# Mutating an antibody Fv against BolA

The target is a metazoan BolA protein.

Target sequence: MAAETELELEIKKKLTDQLEPTHIELKDISGGCGKSFEVLIVSEKFKDKPLLERHRLVNGILSEEIKLLHAFSQKTYTPEQWHKMNN

Starting Fv, with each chain numbered sequentially: VH: EVQLVESGGGLVQPGRSLRLSCTASGFNFSVIFMSWVRQAPGKGLEWVAEIQNKLNNYHTEYAESVKGRFTISRDDSKSIVYLQMNSLRTEDTALYYCTRLTRLIVFTDGLTISFLDVWGKGTTVTVSS VL: DIQMTQSPSSVSASVGDRVTITCRASQSIKYLLNWYQQKPGKAPKLLIYAAKLLESGVPSRFSGSGSGTDFTLTISSLQPEDFASYFCQQDYSSLLTFGGGTKVEME

A model of the two together, with the target as the first chain:
Amino acid sequence: MAAETELELEIKKKLTDQLEPTHIELKDISGGCGKSFEVLIVSEKFKDKPLLERHRLVNGILSEEIKLLHAFSQKTYTPEQWHKMNN
Amino acid sequence: EVQLVESGGGLVQPGRSLRLSCTASGFNFSVIFMSWVRQAPGKGLEWVAEIQNKLNNYHTEYAESVKGRFTISRDDSKSIVYLQMNSLRTEDTALYYCTRLTRLIVFTDGLTISFLDVWGKGTTVTVSS
Amino acid sequence: DIQMTQSPSSVSASVGDRVTITCRASQSIKYLLNWYQQKPGKAPKLLIYAAKLLESGVPSRFSGSGSGTDFTLTISSLQPEDFASYFCQQDYSSLLTFGGGTKVEME
């Protein structure tokens, strides 16, 4: 198992355990080097939270994993927001 | 707190039916997959069935040993998963666990990984004359 | 169906011992293998996922290795709370299967 796959699994497992997302995507934004990621998370736990609070929550969950990355960005939606964007 | 509580076990005669229930709490039930795993006395673990979420059209899978006799179903409004067990046999005697099945798609290699990350305490089914 | 052959079926060990449990799949399952711990009278719990990744709260004395068909769970220094049964489980197929289990018991 490649190191970037291990990191992906660790990130997704932690986010799934704590945010119970209805949808989660991880995109390598480093061109295949595995050190820069964008995560897209759809979760009811973002309801009534402004963007900054959502990003702080995610960063707190992934505090150890983010230390291993060159870049990390996030897109955070409620299921209602996600549904509207895809219909 | 995340919990799964099974009920509906008991003593039944071969050929009879029994319905197990599992009440889930502490997590978003409607987006997760559910499964049943059984353990015969003094034996190992045997996966029985799974049911996926609404997005996946409640797709089900069954172990060959129970296919055609058992039906897994769910009621998302009540956060309950069921196992309808028909034509019971003595080899169906076991402790039946309700389990949460988490599935992740792995972007970097295109694989899917699943694991049974929450287990109930189980409900005992005894099939005996 | 993918057959999972687990060995040994039991092992007697003392606190502080290194314990090694093996699991072999009847075909390649890549890294799609999980390990579960079941203490006497309790439900199983997830210990290791994806062959080698520790579930949250699992002590670092547990480690998993392997890919393809041959997998190993190692307890580097056995503790009293580690006397339990251990099961591997493949998730390569939609029809999940478990190994037969390994009981780790006090010598």

All structures and outcomes here are computed rather than measured, with each mutation judged by comparing predicted interfaces.

## 1. Heavy Val106→Asn and light Glu55→Asp

The first trial pairs heavy Val106→Asn with light Glu55→Asp, and it scores far below the starting design, which remains the reference. Heavy Val106, in CDR-H3, rests against target Leu9, while light Glu55, in CDR-L2, forms a salt bridge with target Lys13 and lies near target Asp17.

The variant cannot be placed reliably on the target, so its contacts are unknown. Asparagine would put a polar amide beside a leucine, and aspartate keeps the charge but shortens its reach. Either mutation, or both, could be responsible.

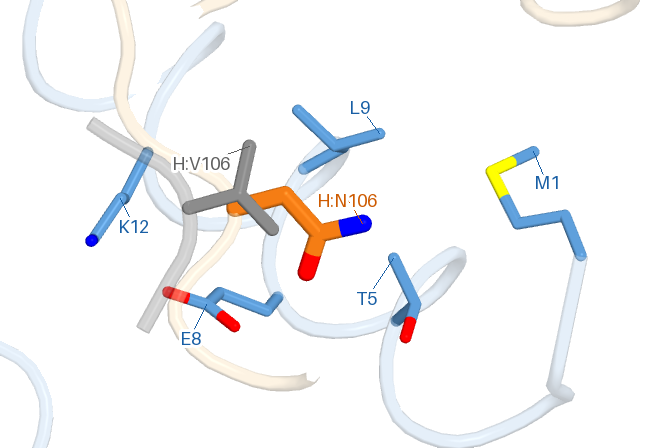
Heavy Val106→Asn is overlaid on the reference pose, with the old side chain gray, the new one orange, and target Met1, Thr5, Glu8, Leu9 and Lys12 blue. Only one of the repeated predictions is pictured each time, with dashes for its possible hydrogen bonds; the discussion ignores those that don't recur across predictions.

## 2. Heavy Phe115→Gln

Heavy Phe115→Gln, in CDR-H3, is predicted to impair binding severely, and the reference stands. The phenylalanine lies against target Lys13, whereas the glutamine variant has no dependable bound structure. Although lysine ends in a charge, most of its side chain is hydrocarbon, which a flat ring can cover well. A flexible, polar glutamine probably makes a poor substitute for that surface.

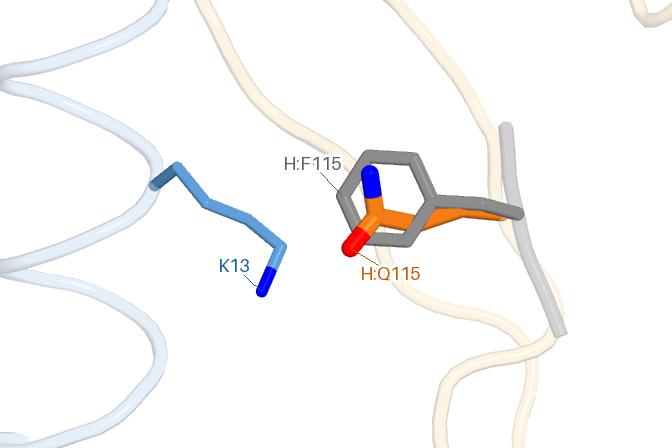
Heavy Phe115→Gln is overlaid on the reference pose beside target Lys13.

## 3. Heavy Phe115→Leu

With heavy Phe115→Leu, the design comes out far behind in the prediction, so phenylalanine stays. Again no trustworthy arrangement emerges to show what becomes of the contact with target Lys13. Because leucine is nonpolar, hydrophobicity alone does not seem to be enough here. Taken with the glutamine result, this suggests that the size, flatness or aromatic character of the ring matters.

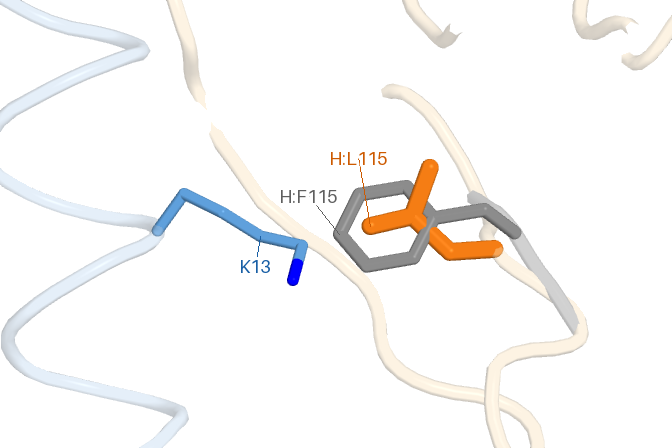
Heavy Phe115→Leu appears with target Lys13, superimposed on the reference pose.

## 4. Heavy Val106→Arg

Heavy Val106→Arg scores far below the reference and is dropped. Valine offers target Leu9 a compact, nonpolar partner, and with arginine in its place the prediction finds no convincing way to dock the Fv. A long, charged side chain plausibly fits badly against this hydrophobic spot. The result shows that heavy position 106 is sensitive on its own, though it does not tell us whether light Glu55→Asp is harmless.

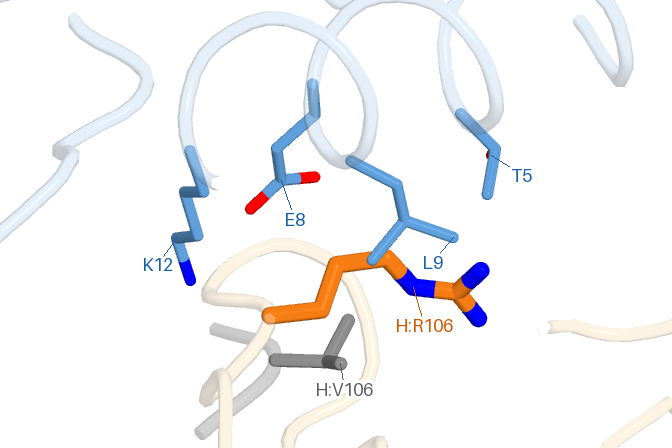
Heavy Val106→Arg is shown with target Thr5, Glu8, Leu9 and Lys12.

## 5. Heavy Thr108→His

Heavy Thr108→His, in CDR-H3, scores about level with the reference and is not adopted. Threonine touches target Glu4 and Thr5 and hydrogen-bonds to target Thr5 and Glu8. Histidine keeps the Glu4 contact and both the side-chain and backbone hydrogen bonds to Glu8, but leaves Thr5 and reaches target Phe37. Meanwhile, neighboring heavy Asp109 picks up a contact and a hydrogen bond with target Thr5, so the gains and losses may simply cancel.

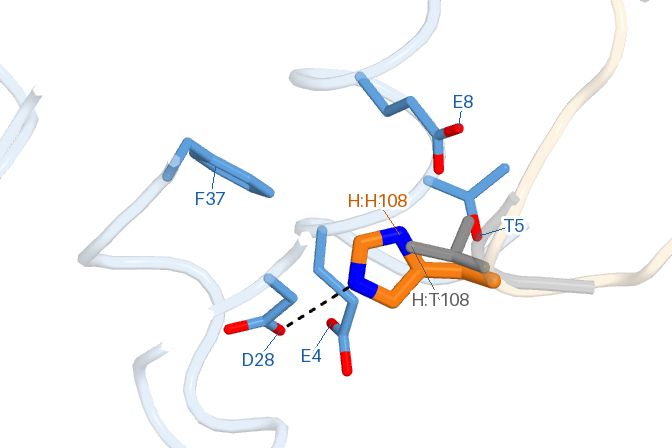
Heavy Thr108→His is shown among target Glu4, Thr5, Glu8, Asp28 and Phe37.

## 6. Heavy Ile105→Asp

The mutation heavy Ile105→Asp is predicted to improve binding, and this variant becomes the reference. Before and after, this CDR-H3 residue meets the target through a backbone hydrogen bond to Lys12. The new contact is elsewhere in the loop, where heavy Ile113 settles against target Leu9.

The residue's own contacts therefore do not explain the gain. One possibility is that aspartate suits a water-facing position better than isoleucine does and lets the loop sit a little differently.

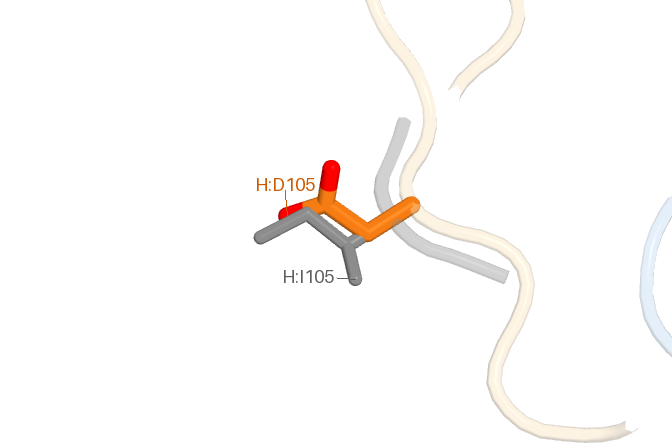
Heavy Ile105→Asp is shown with no target residue near enough to be drawn.

## 7. Heavy Leu104→Asn

Heavy Leu104→Asn comes out far behind the new reference in the prediction, and leucine is retained. This CDR-H3 leucine nestles against Lys13 and Thr16 on a target helix. The asparagine variant yields no reliable complex to inspect. Since the two side chains are broadly similar in shape, the likely problem is polarity: an amide is a poor match for the hydrocarbon parts of lysine and threonine.

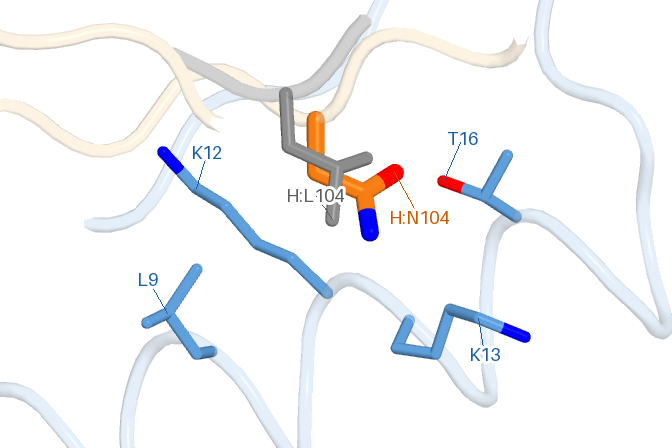
Heavy Leu104→Asn is overlaid on the reference pose near target Leu9, Lys12, Lys13 and Thr16.

## 8. Light Tyr49→Asp

Light Tyr49→Asp, a framework mutation, is predicted to impair binding greatly and is discarded. The tyrosine leans on target Lys13, the residue also touched by heavy Leu104 and Phe115. An aspartate might seem a natural partner for lysine, yet the variant's position on the target is left unresolved. The short carboxylate probably cannot replace the broad surface of the ring, however suitable its charge.

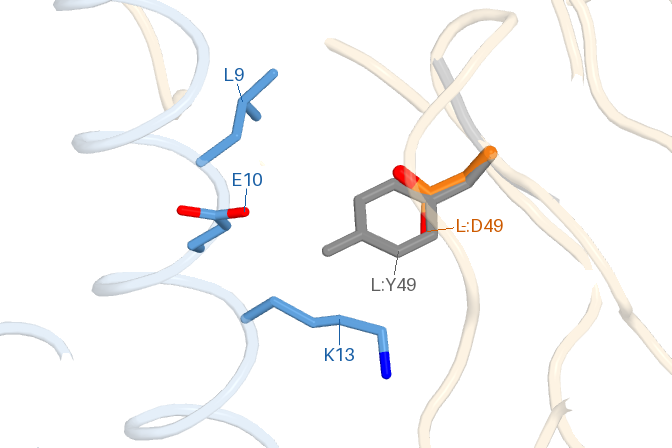
Light Tyr49→Asp is superimposed on the reference pose with target Leu9, Glu10 and Lys13.

## 9. Heavy Phe107→Ser and heavy Phe115→Tyr

Together, heavy Phe107→Ser and heavy Phe115→Tyr score above the reference, and both CDR-H3 mutations are carried forward. In the outgoing reference, heavy Phe107 holds target Glu8 only through a backbone hydrogen bond. Serine keeps that bond and adds another from its hydroxyl, a good donor for a carboxylate. Heavy Tyr115 preserves the ring contact with target Lys13, and heavy Thr108 gains a contact with target Thr5.

The added hydrogen bond is an attractive explanation, but neither mutation is tested alone, so the credit belongs to the pair. Tyrosine's acceptance does fit the idea that heavy position 115 needs an aromatic ring.

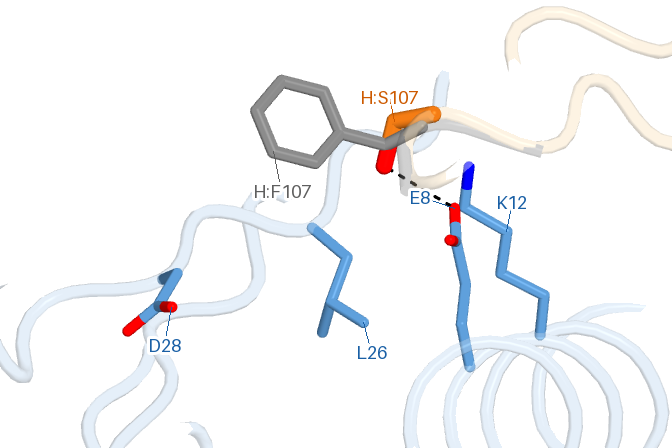
Heavy Phe107→Ser is shown with target Glu8, Lys12, Leu26 and Asp28.

## 10. Light Tyr49→Arg

Light Tyr49→Arg comes out behind in the prediction, leaving the reference unchanged. Like tyrosine, arginine lies along target Lys13, and it adds a salt bridge to target Glu10. However, it also brings a positive charge near that lysine, and heavy Tyr115 loses its own contact there. These costs appear to outweigh the salt bridge. With both an acid and a base scoring lower, a neutral ring looks the better fit at this position.

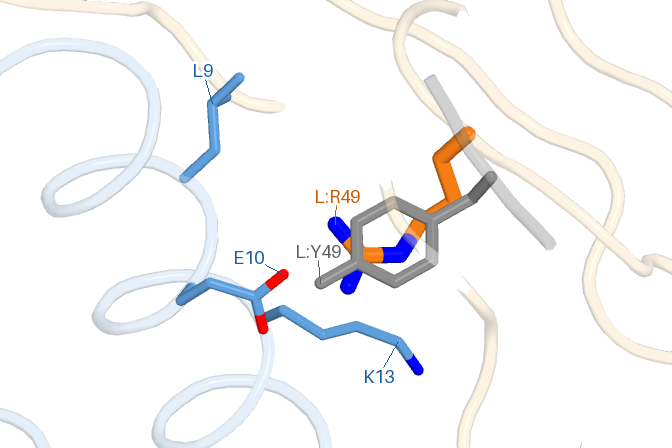
Light Tyr49→Arg is shown beside target Leu9, Glu10 and Lys13.

## 11. Heavy Thr108→Ser

Heavy Thr108→Ser leaves predicted binding essentially unchanged, and the reference keeps threonine. Serine retains the hydroxyl, the hydrogen bonds to target Thr5 and Glu8, and the contact with target Glu4. Only the close packing against Thr5 disappears, which suggests that threonine's extra methyl group contributes little.

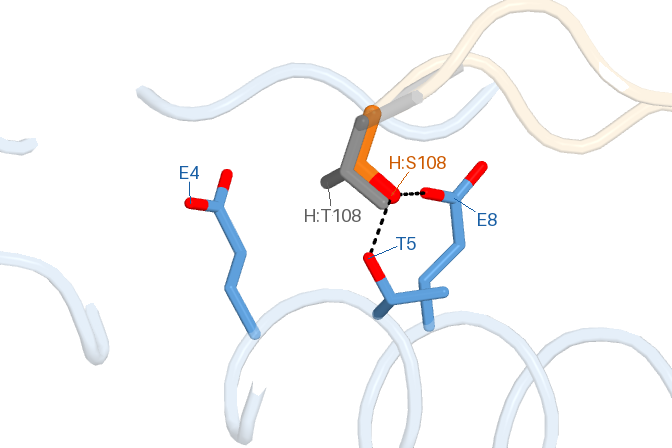
Heavy Thr108→Ser appears alongside target Glu4, Thr5 and Glu8.

## 12. Heavy Ile32→Arg

Heavy Ile32→Arg, in CDR-H1, comes out ahead in the prediction and joins the reference. Isoleucine makes no consistent contact with the target, whereas arginine reaches target Glu20, in a loop, and forms a salt bridge. That pairing probably accounts for the gain. Compare the arginine at light position 49, whose salt bridge comes at the expense of an existing contact; this one puts an unused position to work.

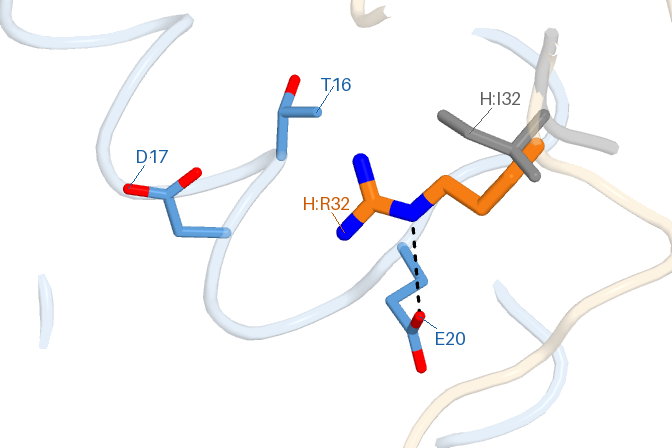
Heavy Ile32→Arg is shown with target Thr16, Asp17 and Glu20.

## 13. Heavy Asn28→Thr and heavy Thr108→Ile

Combining heavy Asn28→Thr with heavy Thr108→Ile roughly ties the reference in the prediction, so neither is kept. In CDR-H1, heavy Asn28 touches target Glu20 and makes a backbone hydrogen bond to it; threonine does the same and adds a side-chain hydrogen bond. Heavy Ile108 gives up the hydroxyl's bonds to target Thr5 and Glu8, but keeps the backbone bond to Glu8 and rests against target Glu4 and Glu8.

Elsewhere, heavy Leu104 meets target Leu9, light Tyr31 meets target Thr5, and light Leu53 trades target Glu10 for Met1. From this trial alone, the mutations could each be neutral or could offset one another.

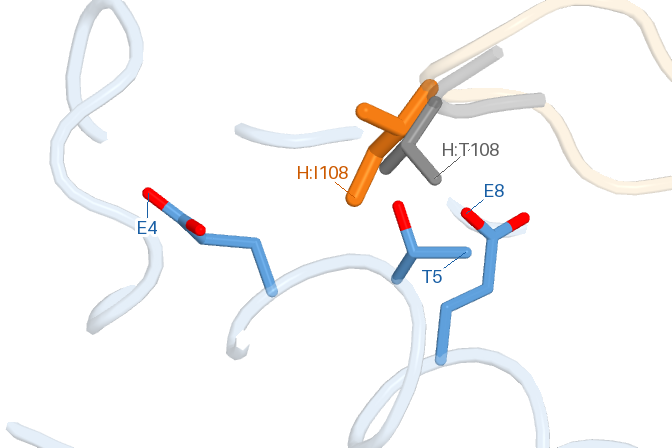
Heavy Thr108→Ile is shown next to target Glu4, Thr5 and Glu8.

## 14. Heavy Asn28→Thr

On its own, heavy Asn28→Thr scores on a par with the reference, and asparagine stays. Threonine keeps the backbone hydrogen bond to target Glu20 and adds one from its side chain, but here it loses asparagine's snug contact with that residue. An extra hydrogen bond need not help, perhaps because both partners already bond well to water. The result also implies that heavy Thr108→Ile is close to neutral.

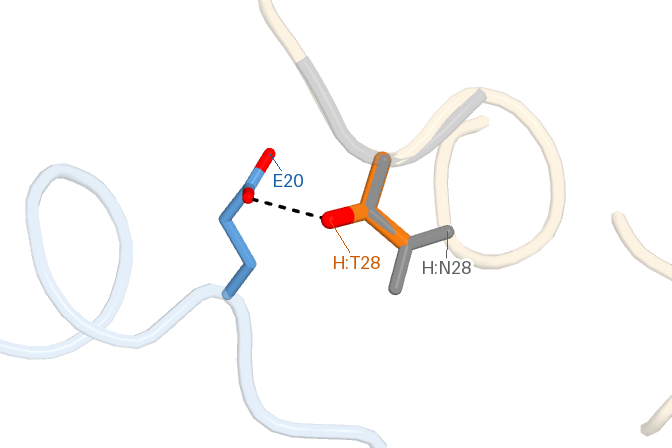
Heavy Asn28→Thr is shown beside target Glu20.

## 15. Light Tyr31→Met

Light Tyr31→Met, in CDR-L1, is predicted to impair binding and is set aside. Both side chains touch target Met1. The variant even gains contacts, with heavy Leu104 against target Leu9, light Lys52 against target Glu6, and a hydrogen bond from heavy Asp109 to target Thr5. The contacts thus do not explain the decline, although a rigid ring may offer a steadier surface than flexible methionine.

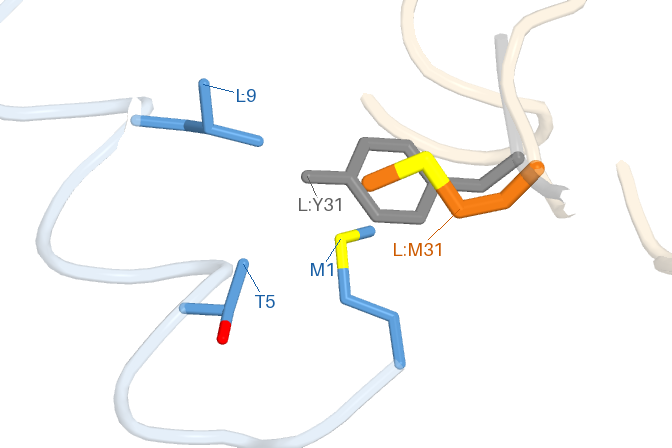
Light Tyr31→Met is shown with target Met1, Thr5 and Leu9.

## The resulting design

The best design overall is the reference established in trial 12, which scores far above the start. It carries heavy Ile32→Arg, Ile105→Asp, Phe107→Ser and Phe115→Tyr with an unchanged light chain, and its interface is predicted with confidence.

Final sequence: VH: EVQLVESGGGLVQPGRSLRLSCTASGFNFSVRFMSWVRQAPGKGLEWVAEIQNKLNNYHTEYAESVKGRFTISRDDSKSIVYLQMNSLRTEDTALYYCTRLTRLDVSTDGLTISYLDVWGKGTTVTVSS VL: DIQMTQSPSSVSASVGDRVTITCRASQSIKYLLNWYQQKPGKAPKLLIYAAKLLESGVPSRFSGSGSGTDFTLTISSLQPEDFASYFCQQDYSSLLTFGGGTKVEME

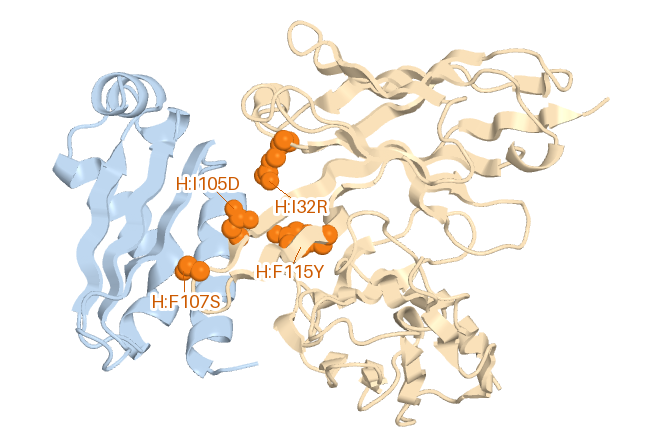
The whole final complex shows the target in pale blue, the Fv in pale orange, and the side chains that differ from the start as orange spheres.

## What BolA wants from a binder

The predictions favor nonpolar and aromatic cover over the helical surface around target Leu9, Lys13 and Thr16. That means leucine at heavy 104, a compact hydrophobe such as valine at heavy 106, and aromatic rings at heavy 115 and light 49, both against target Lys13. Tyrosine is also preferred to methionine at light 31, near target Met1.

Around this center, the predictions favor polar partners. Arginine at heavy 32 pairs with target Glu20, and aspartate outscores isoleucine at heavy 105. Serine at heavy 107, favored together with heavy Tyr115, hydrogen-bonds to target Glu8 and the backbone of target Leu26. Light Lys52 and Glu55 form salt bridges with target Glu6 and Lys13, respectively, though neither is tested alone. Heavy 28 accepts asparagine or threonine, and heavy 108 tolerates varied side chains, all of which keep its backbone bond to target Glu8.

The changes to avoid, by these predictions, are polar or charged side chains at heavy 104 and 106 and the loss of either ring beside target Lys13, even in exchange for a salt bridge.